A nanobody at the surface of a Lactobacillaceae N-acetyltransferase

The target was an N-acetyltransferase from Lactobacillaceae, an enzyme of the kind that transfers acetyl groups; the sequence shown may be one domain of it.

Target sequence: MIQLPKNIYFVIDARCGDYQRVAELLNQFGLNDGDENVQRATFNASHGVAFLYDGDRLIGCGRVLSDGISQAAIYNIAIDVGYHGQHLGQALMQHFIERYRACNIILYTHPETIGWYEKIGFHKMNTGLAIFAPSSAAWMQSEGFFE

The binder was a nanobody of 126 residues, a single antibody domain that meets its target through three loops, CDR1, CDR2 and CDR3.

Starting binder sequence: DVQLVESGGGLVQAGGSLRVSCAASGRTSSIYTMGWFRQAPGKEREFVAAIILSSGTTYYADSVKGRFTISRDSAKNTVYLQMNSLKPEDTAVYYCAAYLFGGGGIASAVGDLAYWGQGTQVTVSS

In silico complex, binder last:
């Protein structure tokens, strides 16, 4: 279990998210598919959320779509680039893995990052199937998300 | 794959300047963000600076703001770190990092997802 630095703490209430910062964090890594209002809406529609704060500054985020019973899908995991190297991404993932341990937990990620998730307990799924939205499908195909 | 090669490290006196560079090769079209981290002996690796290649937006650790500048070349596959007003506490191995596109809505680029270079030593003598 990764322990957080003393000044960094979790917030799990979607109403307490700083969604301008969420959009900025996602944008640092090309993960932002909408503005502050889109991020507020998607996070508030999620069964679970987690934010990492350093004081009053949001520095990490993630959300889970789930029934809370059997299935969970993880989305929008991002740590402020200035806070990388402190295992905060692993801490955030461990939080969700523990919280949803009774569920099948799934995600999809860039092919080059699969190995990282395997190191924290995920298995490469041989039978995954998806229809990706037209707005992103061409880029995802060119990057190798699907054939 | 992506390969990162740092260069430009060396020995410099306190108050001096040094420029390090990182050249990316291989699948460079997939790189979204590049940056610099450093690790002093006996310490954890820490963030220094980053730049979004497409927009030029930059980020700096508080300890280097005003002294260090990150920039990119026009081809967006080489980044530079100009280090001015160097202090002995800046002594470290400087590592280049590259982050790939995450594709919207996906579990994302966390600190351990970067490609890393081999590092270049910067030593600041008093």
């Amino acid at each position: 279990m990764i322990q957080l630095p003393k000044n960094i703490y979790f917030v799990i209430d979607a109403r307490c998210g700083d969604y301008q910062r969420v959009a900025e964090l996602l944008n640092q890594f090309g993960l932002n598919d909408g503005d502050e209002n889109v991020q507020r809406a998607t996070f508030n529609a999620s069964h679970g959320v987690a934010f990492l704060y350093d004081g009053d500054r949001l520095i990490g985020c993630g959300r889970v779509l789930s029934d809370g019973i059997s299935q969970a899908a993880i989305y929008n995991i991002a740590i402020d680039v200035g806070y990388h190297g402190q295992h905060l991404g692993q801490a955030l993932m461990q939080h969700f893995i523990e919280r949803y341990r009774a569920c099948n937990i799934i995600l999809y990620t860039h092919p080059e990052t699969i190995g990282w998730y395997e190191k924290i307990g995920f298995h490469k799924m041989n039978t995954g199937l998806a229809i990706f939205a037209p707005s992103s499908a061409a880029w995802m195909q060119s990057e190798g998300f699907f054939e | 794959d992506v390969q990162l090669v740092e260069s430009g490290g060396g020995l410099v006196q306190a108050g001096g300047s040094l420029r390090v560079s990182c050249a990316a090769s291989g699948r460079t079209s997939s790189i979204y963000t590049m940056g610099w981290f450093r690790q002093a002996p006996g310490k954890e690796r820490e963030f220094v600076a980053a730049i979004i290649l497409s927009s030029g937006t930059t980020y700096y650790a508080d300890s280097v703001k005003g002294r260090f500048t990150i920039s990119r070349d026009s081809a967006k596959n080489t980044v530079y770190l100009q280090m001015n007003s160097l202090k002995p506490e800046d002594t470290a191995v400087y590592y280049c990092a590259a982050y790939l596109f995450g594709g919207g809505g996906i579990a994302s680029a966390v600190g351990d997802l970067a490609y890393w270079g081999q590092g270049t030593q910067v030593t600041v003598s008093s």

Residues are numbered sequentially along each chain, not by an antibody scheme. The structures and the outcomes described here were all computed; none was measured in an experiment.

In the starting model, the nanobody covered a mixed surface of the target. One part was nonpolar and aromatic, with Phe29, Val81, Trp116, Tyr117 and Trp139. Another was acidic, with Glu112 and Glu143. Between them ran loop residues such as Ile77, His84 and Thr109, some offering backbone groups for hydrogen bonds. CDR3 supplied most of the binder's contacts, CDR1 lay over Asn27 to Gly30 and the acidic residues, and CDR2 added a smaller share. In each trial, mutations were made in the best design so far, called the parent.

Trial 1 combined Tyr32 to Thr in CDR1 with Val110 to Met in CDR3. Tyr32 hydrogen-bonded through its side chain to the backbone of target Asn27 and lay against Gln28, Phe29 and Gly30. Val110 made only light contact with Ile79 and His84. The variant was predicted to show a loss relative to the parent, which was kept. Met110 now reached Ile77, Gly89, Met93, Trp116 and Tyr117, but Thr32 kept only a slight contact with Phe29. The shorter Thr probably could not replace the broad contact of Tyr, although the pair was not separated.

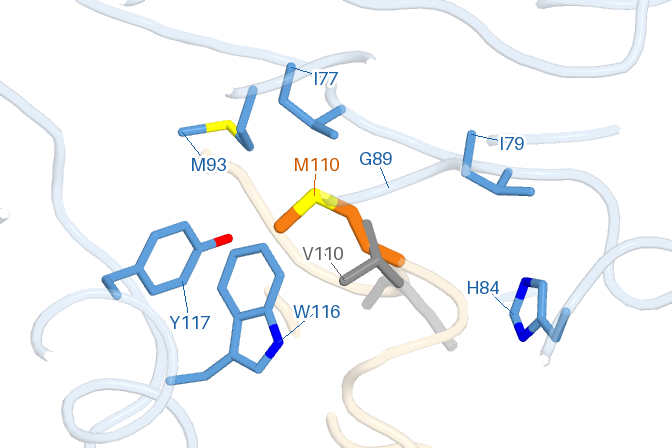
Tyr32 to Thr with Val110 to Met, in a close-up at position 110: old side chain gray, new one orange, and target residues including Ile77, Met93, Trp116 and Tyr117 blue. Throughout, dashed lines are the polar contacts of just the one model drawn; the text follows the consensus of the predictions, so the two can differ.

Trial 2 paired Tyr32 to Ser with Tyr99 to Leu. Tyr32 had the contacts just described. Tyr99, in CDR3, lay against target Phe29, Val81 and His84 and also hydrogen-bonded to His84. The binder bearing both mutations was predicted to engage the target far less tightly than the parent, which stayed in place. Neither new residue could be placed reliably in the model, so its contacts cannot be read in detail. A likely reason is the loss of two aromatic side chains that also carried polar groups, but the share of each is unknown.

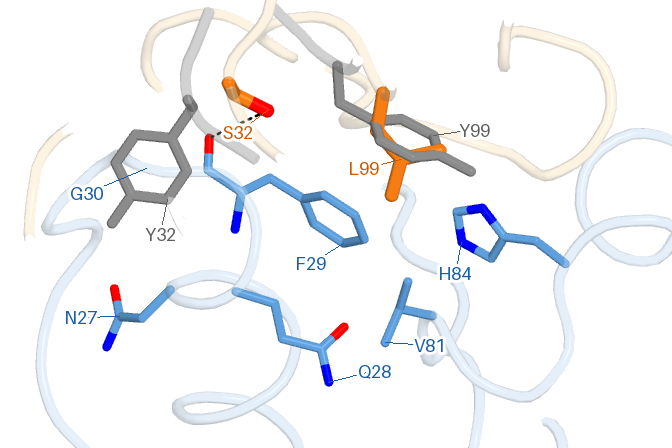
Tyr99 to Leu and Tyr32 to Ser, with target residues Asn27, Gln28, Phe29, Gly30, Val81 and His84.

Trial 3 made one mutation, Phe101 to Met in CDR3. Phe101 rested against target Trp139. For complex formation, the predicted consequence was essentially no difference, and the parent was retained. Met101 still lay against Trp139. Both side chains are large and nonpolar, which may be why one could stand in for the other.

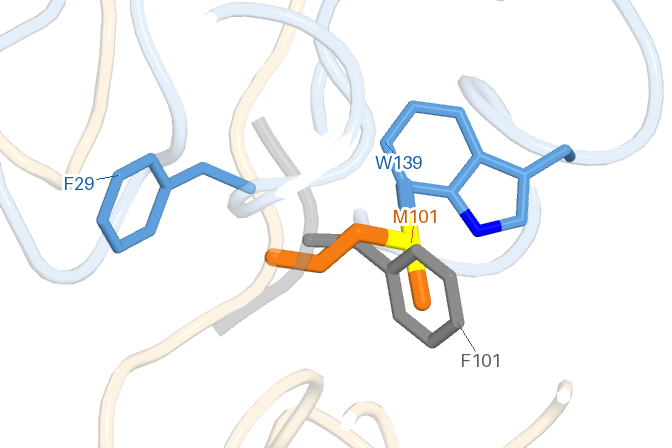
Phe101 to Met, with target residues Phe29 and Trp139.

Trial 4 returned to position 101 with Phe101 to Arg and added Ala107 to Gly. Phe101 touched Trp139. Ala107 lay against target Ile77 and Leu107, and its backbone hydrogen-bonded to Thr109 and Tyr117. Introducing the two mutations was predicted to raise affinity for the target, and the variant became the new parent. Arg101 contacted Gly30 as well as Trp139. Gly107 kept the backbone bond to Tyr117 but lost the one to Thr109, while neighboring Ile106 gained contact with Ile77 and Leu107. The long Arg side chain may have helped by spanning more of the surface, but the contribution of Gly107 cannot be told apart from it.

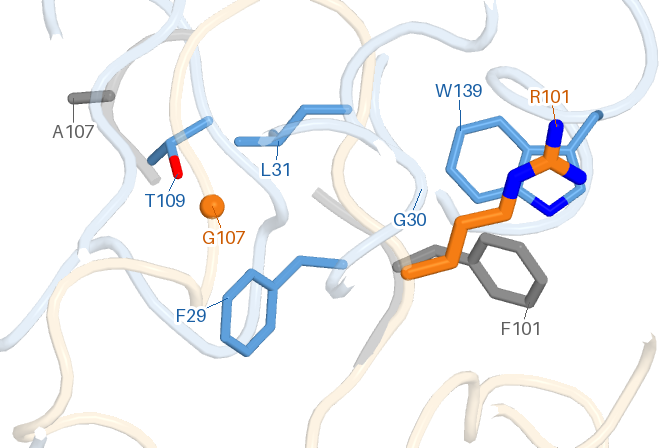
Ala107 to Gly and Phe101 to Arg, with target residues Phe29, Gly30, Leu31, Thr109 and Trp139.

Trial 5, built on that new parent, joined Thr33 to Leu in CDR1 with Thr57 to Arg in CDR2. The side chain of Thr33 hydrogen-bonded to the backbone of target Gln28; Thr57 had no lasting contact with the target. The predicted call was enhanced binding, and both mutations were carried forward. Leu33 gave up the hydrogen bond and settled against Phe29 and Val81, while Arg57 only grazed Glu24. A nonpolar side chain suits those two nonpolar neighbors, which plausibly accounts for some of the gain. Arg57 might also have contributed through its charge.

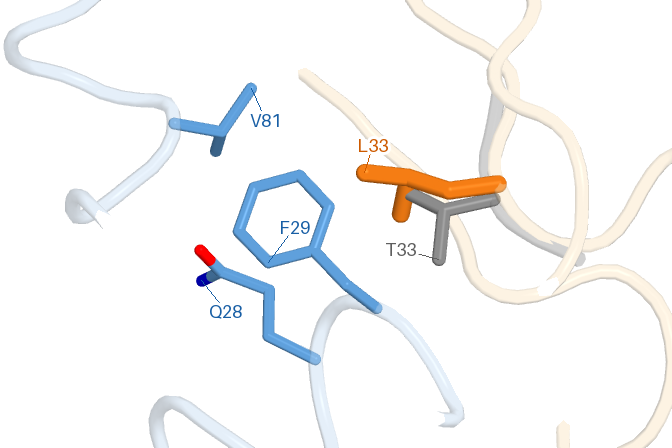
Thr33 to Leu, with target residues Gln28, Phe29 and Val81.

Trial 6 tested position 32 alone, with Tyr32 to Val. As before, Tyr32 bonded to the backbone of Asn27 and covered Gln28, Phe29 and Gly30. The variant was predicted to lose ground to the parent, which remained. Val32 touched only Phe29. Here the loss belongs to this one mutation: Val is nonpolar, but it is smaller than Tyr and has no hydroxyl for a hydrogen bond.

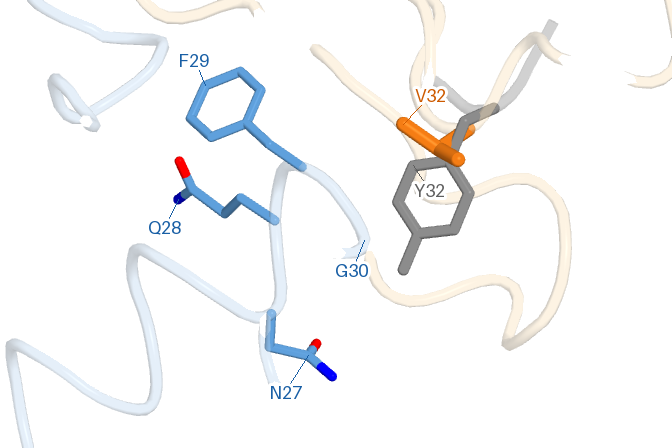
Tyr32 to Val, with target residues Asn27, Gln28, Phe29 and Gly30.

Trial 7 changed two CDR3 positions, Gly104 to Asn and Leu113 to Tyr. Gly104 made slight contact with target Leu31, and Leu113 lay against Thr113 and Trp116. The binder bearing both was predicted to hold the target far less tightly than the parent, which was kept. Asn104 made only slight contacts, with Asn76 and Tyr108. Tyr113 left Thr113 and Trp116 and met His84 instead, with a hydrogen bond. Leu33 also lost its contact with Phe29. The bulkier side chains may have disturbed the fit of the loop, but which of them mattered more is unresolved.

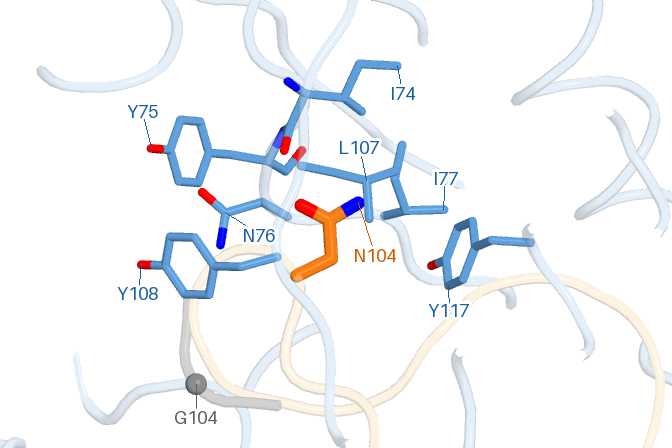
Gly104 to Asn, with target residues Ile74, Tyr75, Asn76, Ile77, Leu107, Tyr108 and Tyr117.

Trial 8 took Ser30 to Ala in CDR1 and Tyr115 to Arg in CDR3. Ser30 hydrogen-bonded to target Glu143, and Tyr115 to Glu112. Predicted complex formation was about the same as for the parent, which was not replaced. Ala30 had only a faint contact with Glu143 and His110, but neighboring Ser29 now bonded to Glu143. Arg115 bonded to the backbone of Glu112. These substitute polar contacts may explain the even result.

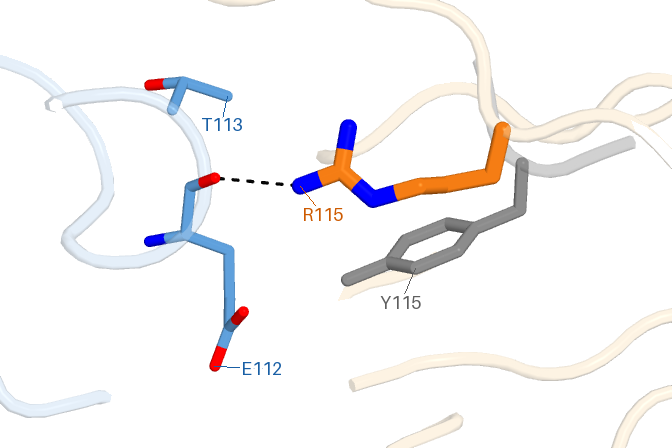
Tyr115 to Arg, with target residues Glu112 and Thr113.

Trial 9 combined Tyr99 to Asn with Ile106 to Leu. Tyr99 lay against Phe29, Val81 and His84 and hydrogen-bonded to His84. In this parent model, Ile106 had only light contacts, with Leu31, Asn76, Tyr108 and Thr109. Together the mutations were predicted to lower affinity greatly, and the parent stood. Asn99 merely grazed Phe29. Leu106 moved against Tyr117, while Leu113 lost Thr113 and Trp116. Asn is small, polar and not aromatic, a plausible poor match for the place Tyr99 had filled, though Leu106 may share the blame.

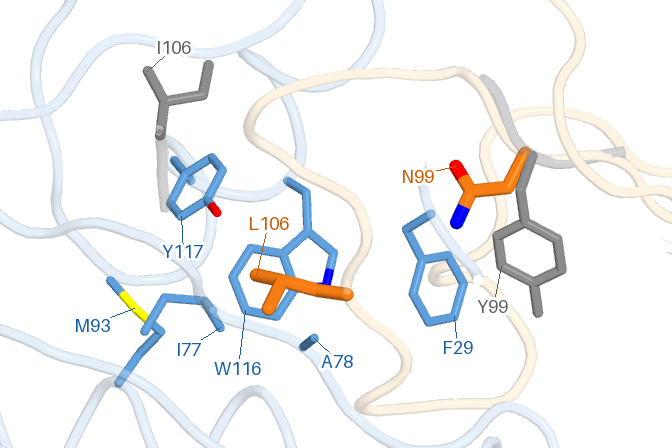
Ile106 to Leu and Tyr99 to Asn, with target residues Phe29, Ile77, Ala78, Met93, Trp116 and Tyr117.

Trial 10 made Arg27 to Ser in CDR1. Arg27 formed salt bridges with target Glu112 and Glu143, and its side chain also bonded to the backbone of Glu143. The predicted call was little or no change in binding, so the parent stayed. Ser27 had no lasting contact with the target. The contacts do not explain why losing the salt bridges cost so little.

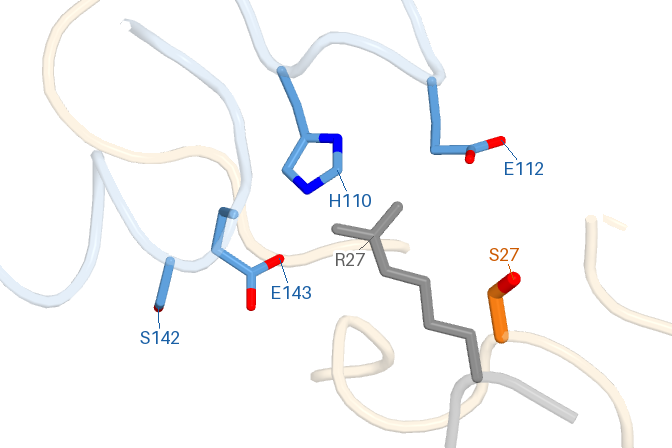
Arg27 to Ser, with target residues His110, Glu112, Ser142 and Glu143.

Trial 11 replaced two neighboring glycines of CDR3, Gly103 to Tyr and Gly104 to Ile. Gly103 lightly touched target Leu31 and Trp139, and Gly104 touched Leu31. The predicted result was a loss relative to the parent, which was kept. This came despite new contacts: Tyr103 lay against Trp139 and Met140, and Ile104 against Tyr75, with a backbone-to-backbone bond to Leu31. Glycine lets a chain adopt shapes that larger residues resist, so a strained loop is one possible reason, but the contacts do not show it.

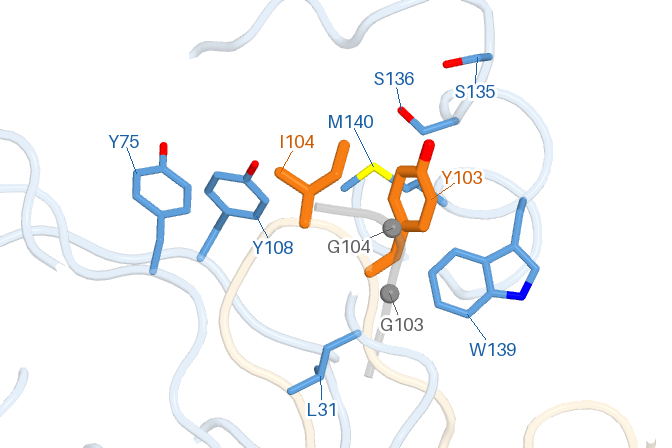
Gly103 to Tyr and Gly104 to Ile, with target residues Leu31, Tyr75, Tyr108, Ser135, Ser136, Trp139 and Met140.

Trial 12 tested Tyr99 to Arg by itself. The tyrosine's contacts were again Phe29, Val81 and His84, with the hydrogen bond to His84. The variant was predicted to engage the target much less tightly than the parent, which remained. Arg99 still lay against Phe29 and Val81 but lost His84, and Leu33 lost Phe29. A charged side chain is probably a poor substitute for an aromatic one beside these nonpolar residues.

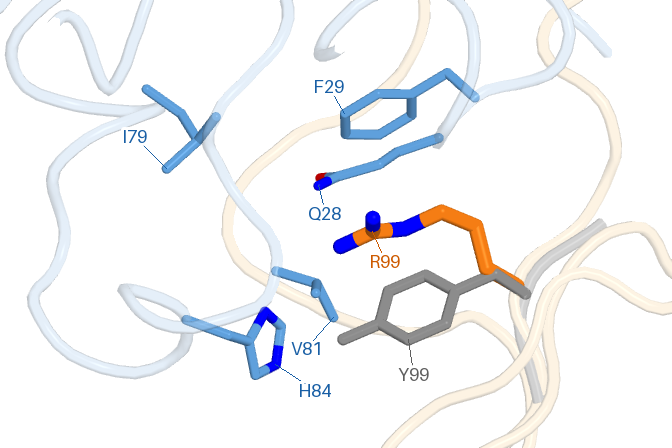
Tyr99 to Arg, with target residues Gln28, Phe29, Ile79, Val81 and His84.

Trial 13 made Val110 to Leu. In this parent, Val110 lay against target Gly89 and Trp116. The consequence for complex formation was predicted to be a gain, and Leu110 was carried forward in the new parent. It kept both contacts and added Ile77, Met93 and Tyr117. One more carbon in a nonpolar side chain likely let it fill more of this largely nonpolar area.

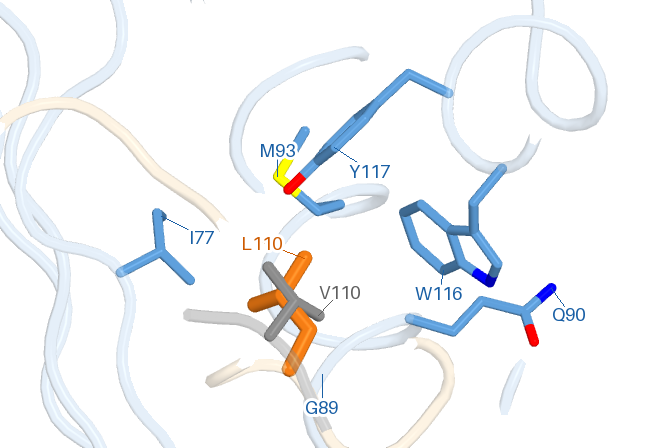
Val110 to Leu, with target residues Ile77, Gly89, Gln90, Met93, Trp116 and Tyr117.

Trial 14 joined Arg27 to Asp with Ile106 to Tyr. Arg27 had a salt bridge with Glu112. Ile106 now lay against Ile74, Tyr75, Ile77, Met93, Leu107 and Tyr117, and its backbone bonded to Tyr108 and Thr109. Introducing the pair was predicted to lower affinity sharply, and the parent was kept. Asp27 placed a negative charge near that of Glu112. Tyr106 left the nonpolar group and had only weak contacts, among them Leu31 and Asn76. Either the repulsion or the displaced Tyr could be responsible.

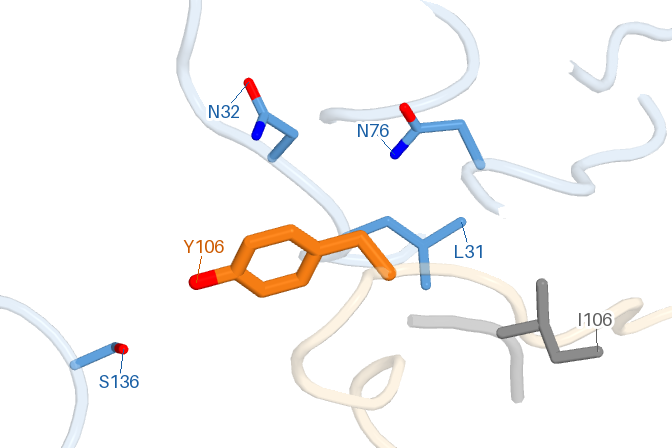
Ile106 to Tyr, with target residues Leu31, Asn32, Asn76 and Ser136.

Trial 15 combined Ile106 to Ala with Gly111 to Ala. Ile106 had the wide contacts just listed; Gly111 only brushed His84. The predicted call was no clear change in binding, and the parent was retained. Ala106 touched only Leu107 and Tyr117, but its backbone bonded to Ile77 and Tyr108. Ala111 lay against His84 and bonded to it through its backbone. These and other new backbone bonds may have offset the smaller side chain at 106.

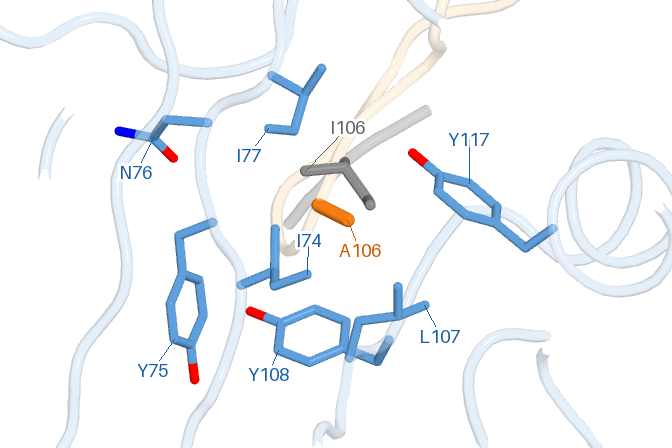
Ile106 to Ala, with target residues Ile74, Tyr75, Asn76, Ile77, Leu107, Tyr108 and Tyr117.

The best design overall was therefore the parent from trial 13. It carried Thr33 to Leu, Thr57 to Arg, Phe101 to Arg, Ala107 to Gly and Val110 to Leu, and was predicted to bind far better than the starting binder.

Final binder sequence: DVQLVESGGGLVQAGGSLRVSCAASGRTSSIYLMGWFRQAPGKEREFVAAIILSSGRTYYADSVKGRFTISRDSAKNTVYLQMNSLKPEDTAVYYCAAYLRGGGGIGSALGDLAYWGQGTQVTVSS

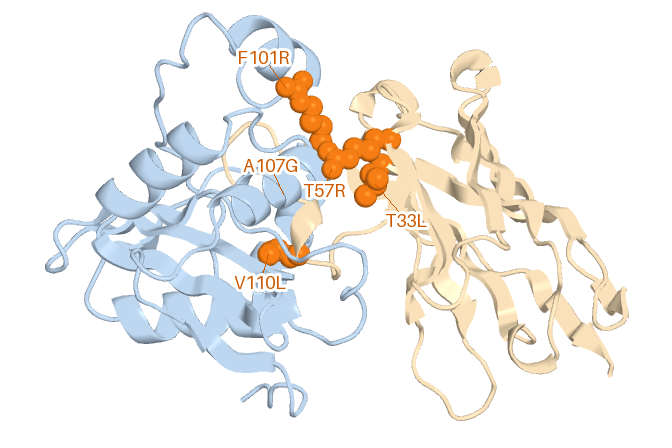
The whole final complex, with the target pale blue, the binder pale orange, and the side chains that differ from the start as orange spheres.

For this target, the predictions favor a binder that keeps tyrosine at positions 32 and 99. Tyr32 serves Asn27 to Gly30, and Val alone was worse there; Thr and Ser also lost, in pairs. Tyr99 serves Phe29, Val81 and His84, and Arg alone was much worse; Leu and Asn lost heavily, in pairs. Position 110 calls for a nonpolar side chain long enough to reach Ile77, Met93, Trp116 and Tyr117. Leu did this with a gain, while Met reached the same residues but was tried only beside a harmful change at 32. Leu33 suits Phe29 and Val81, although it arrived with Arg57. Position 101, near Trp139, accepted Phe or Met equally, and Arg came with a gain shared with Gly107.

Other positions call for more caution. Ile106 makes wide nonpolar contacts, yet Ala was tolerated alongside Ala111; Leu and Tyr appeared only in losing pairs. Arg27 could become Ser at little predicted cost, but an acidic residue facing Glu112 is best avoided. The changes at 30 and 115 were neutral together. The predictions also advise against bulk at Gly103 and Gly104, and against Tyr in place of Leu113, though none of these was tested alone.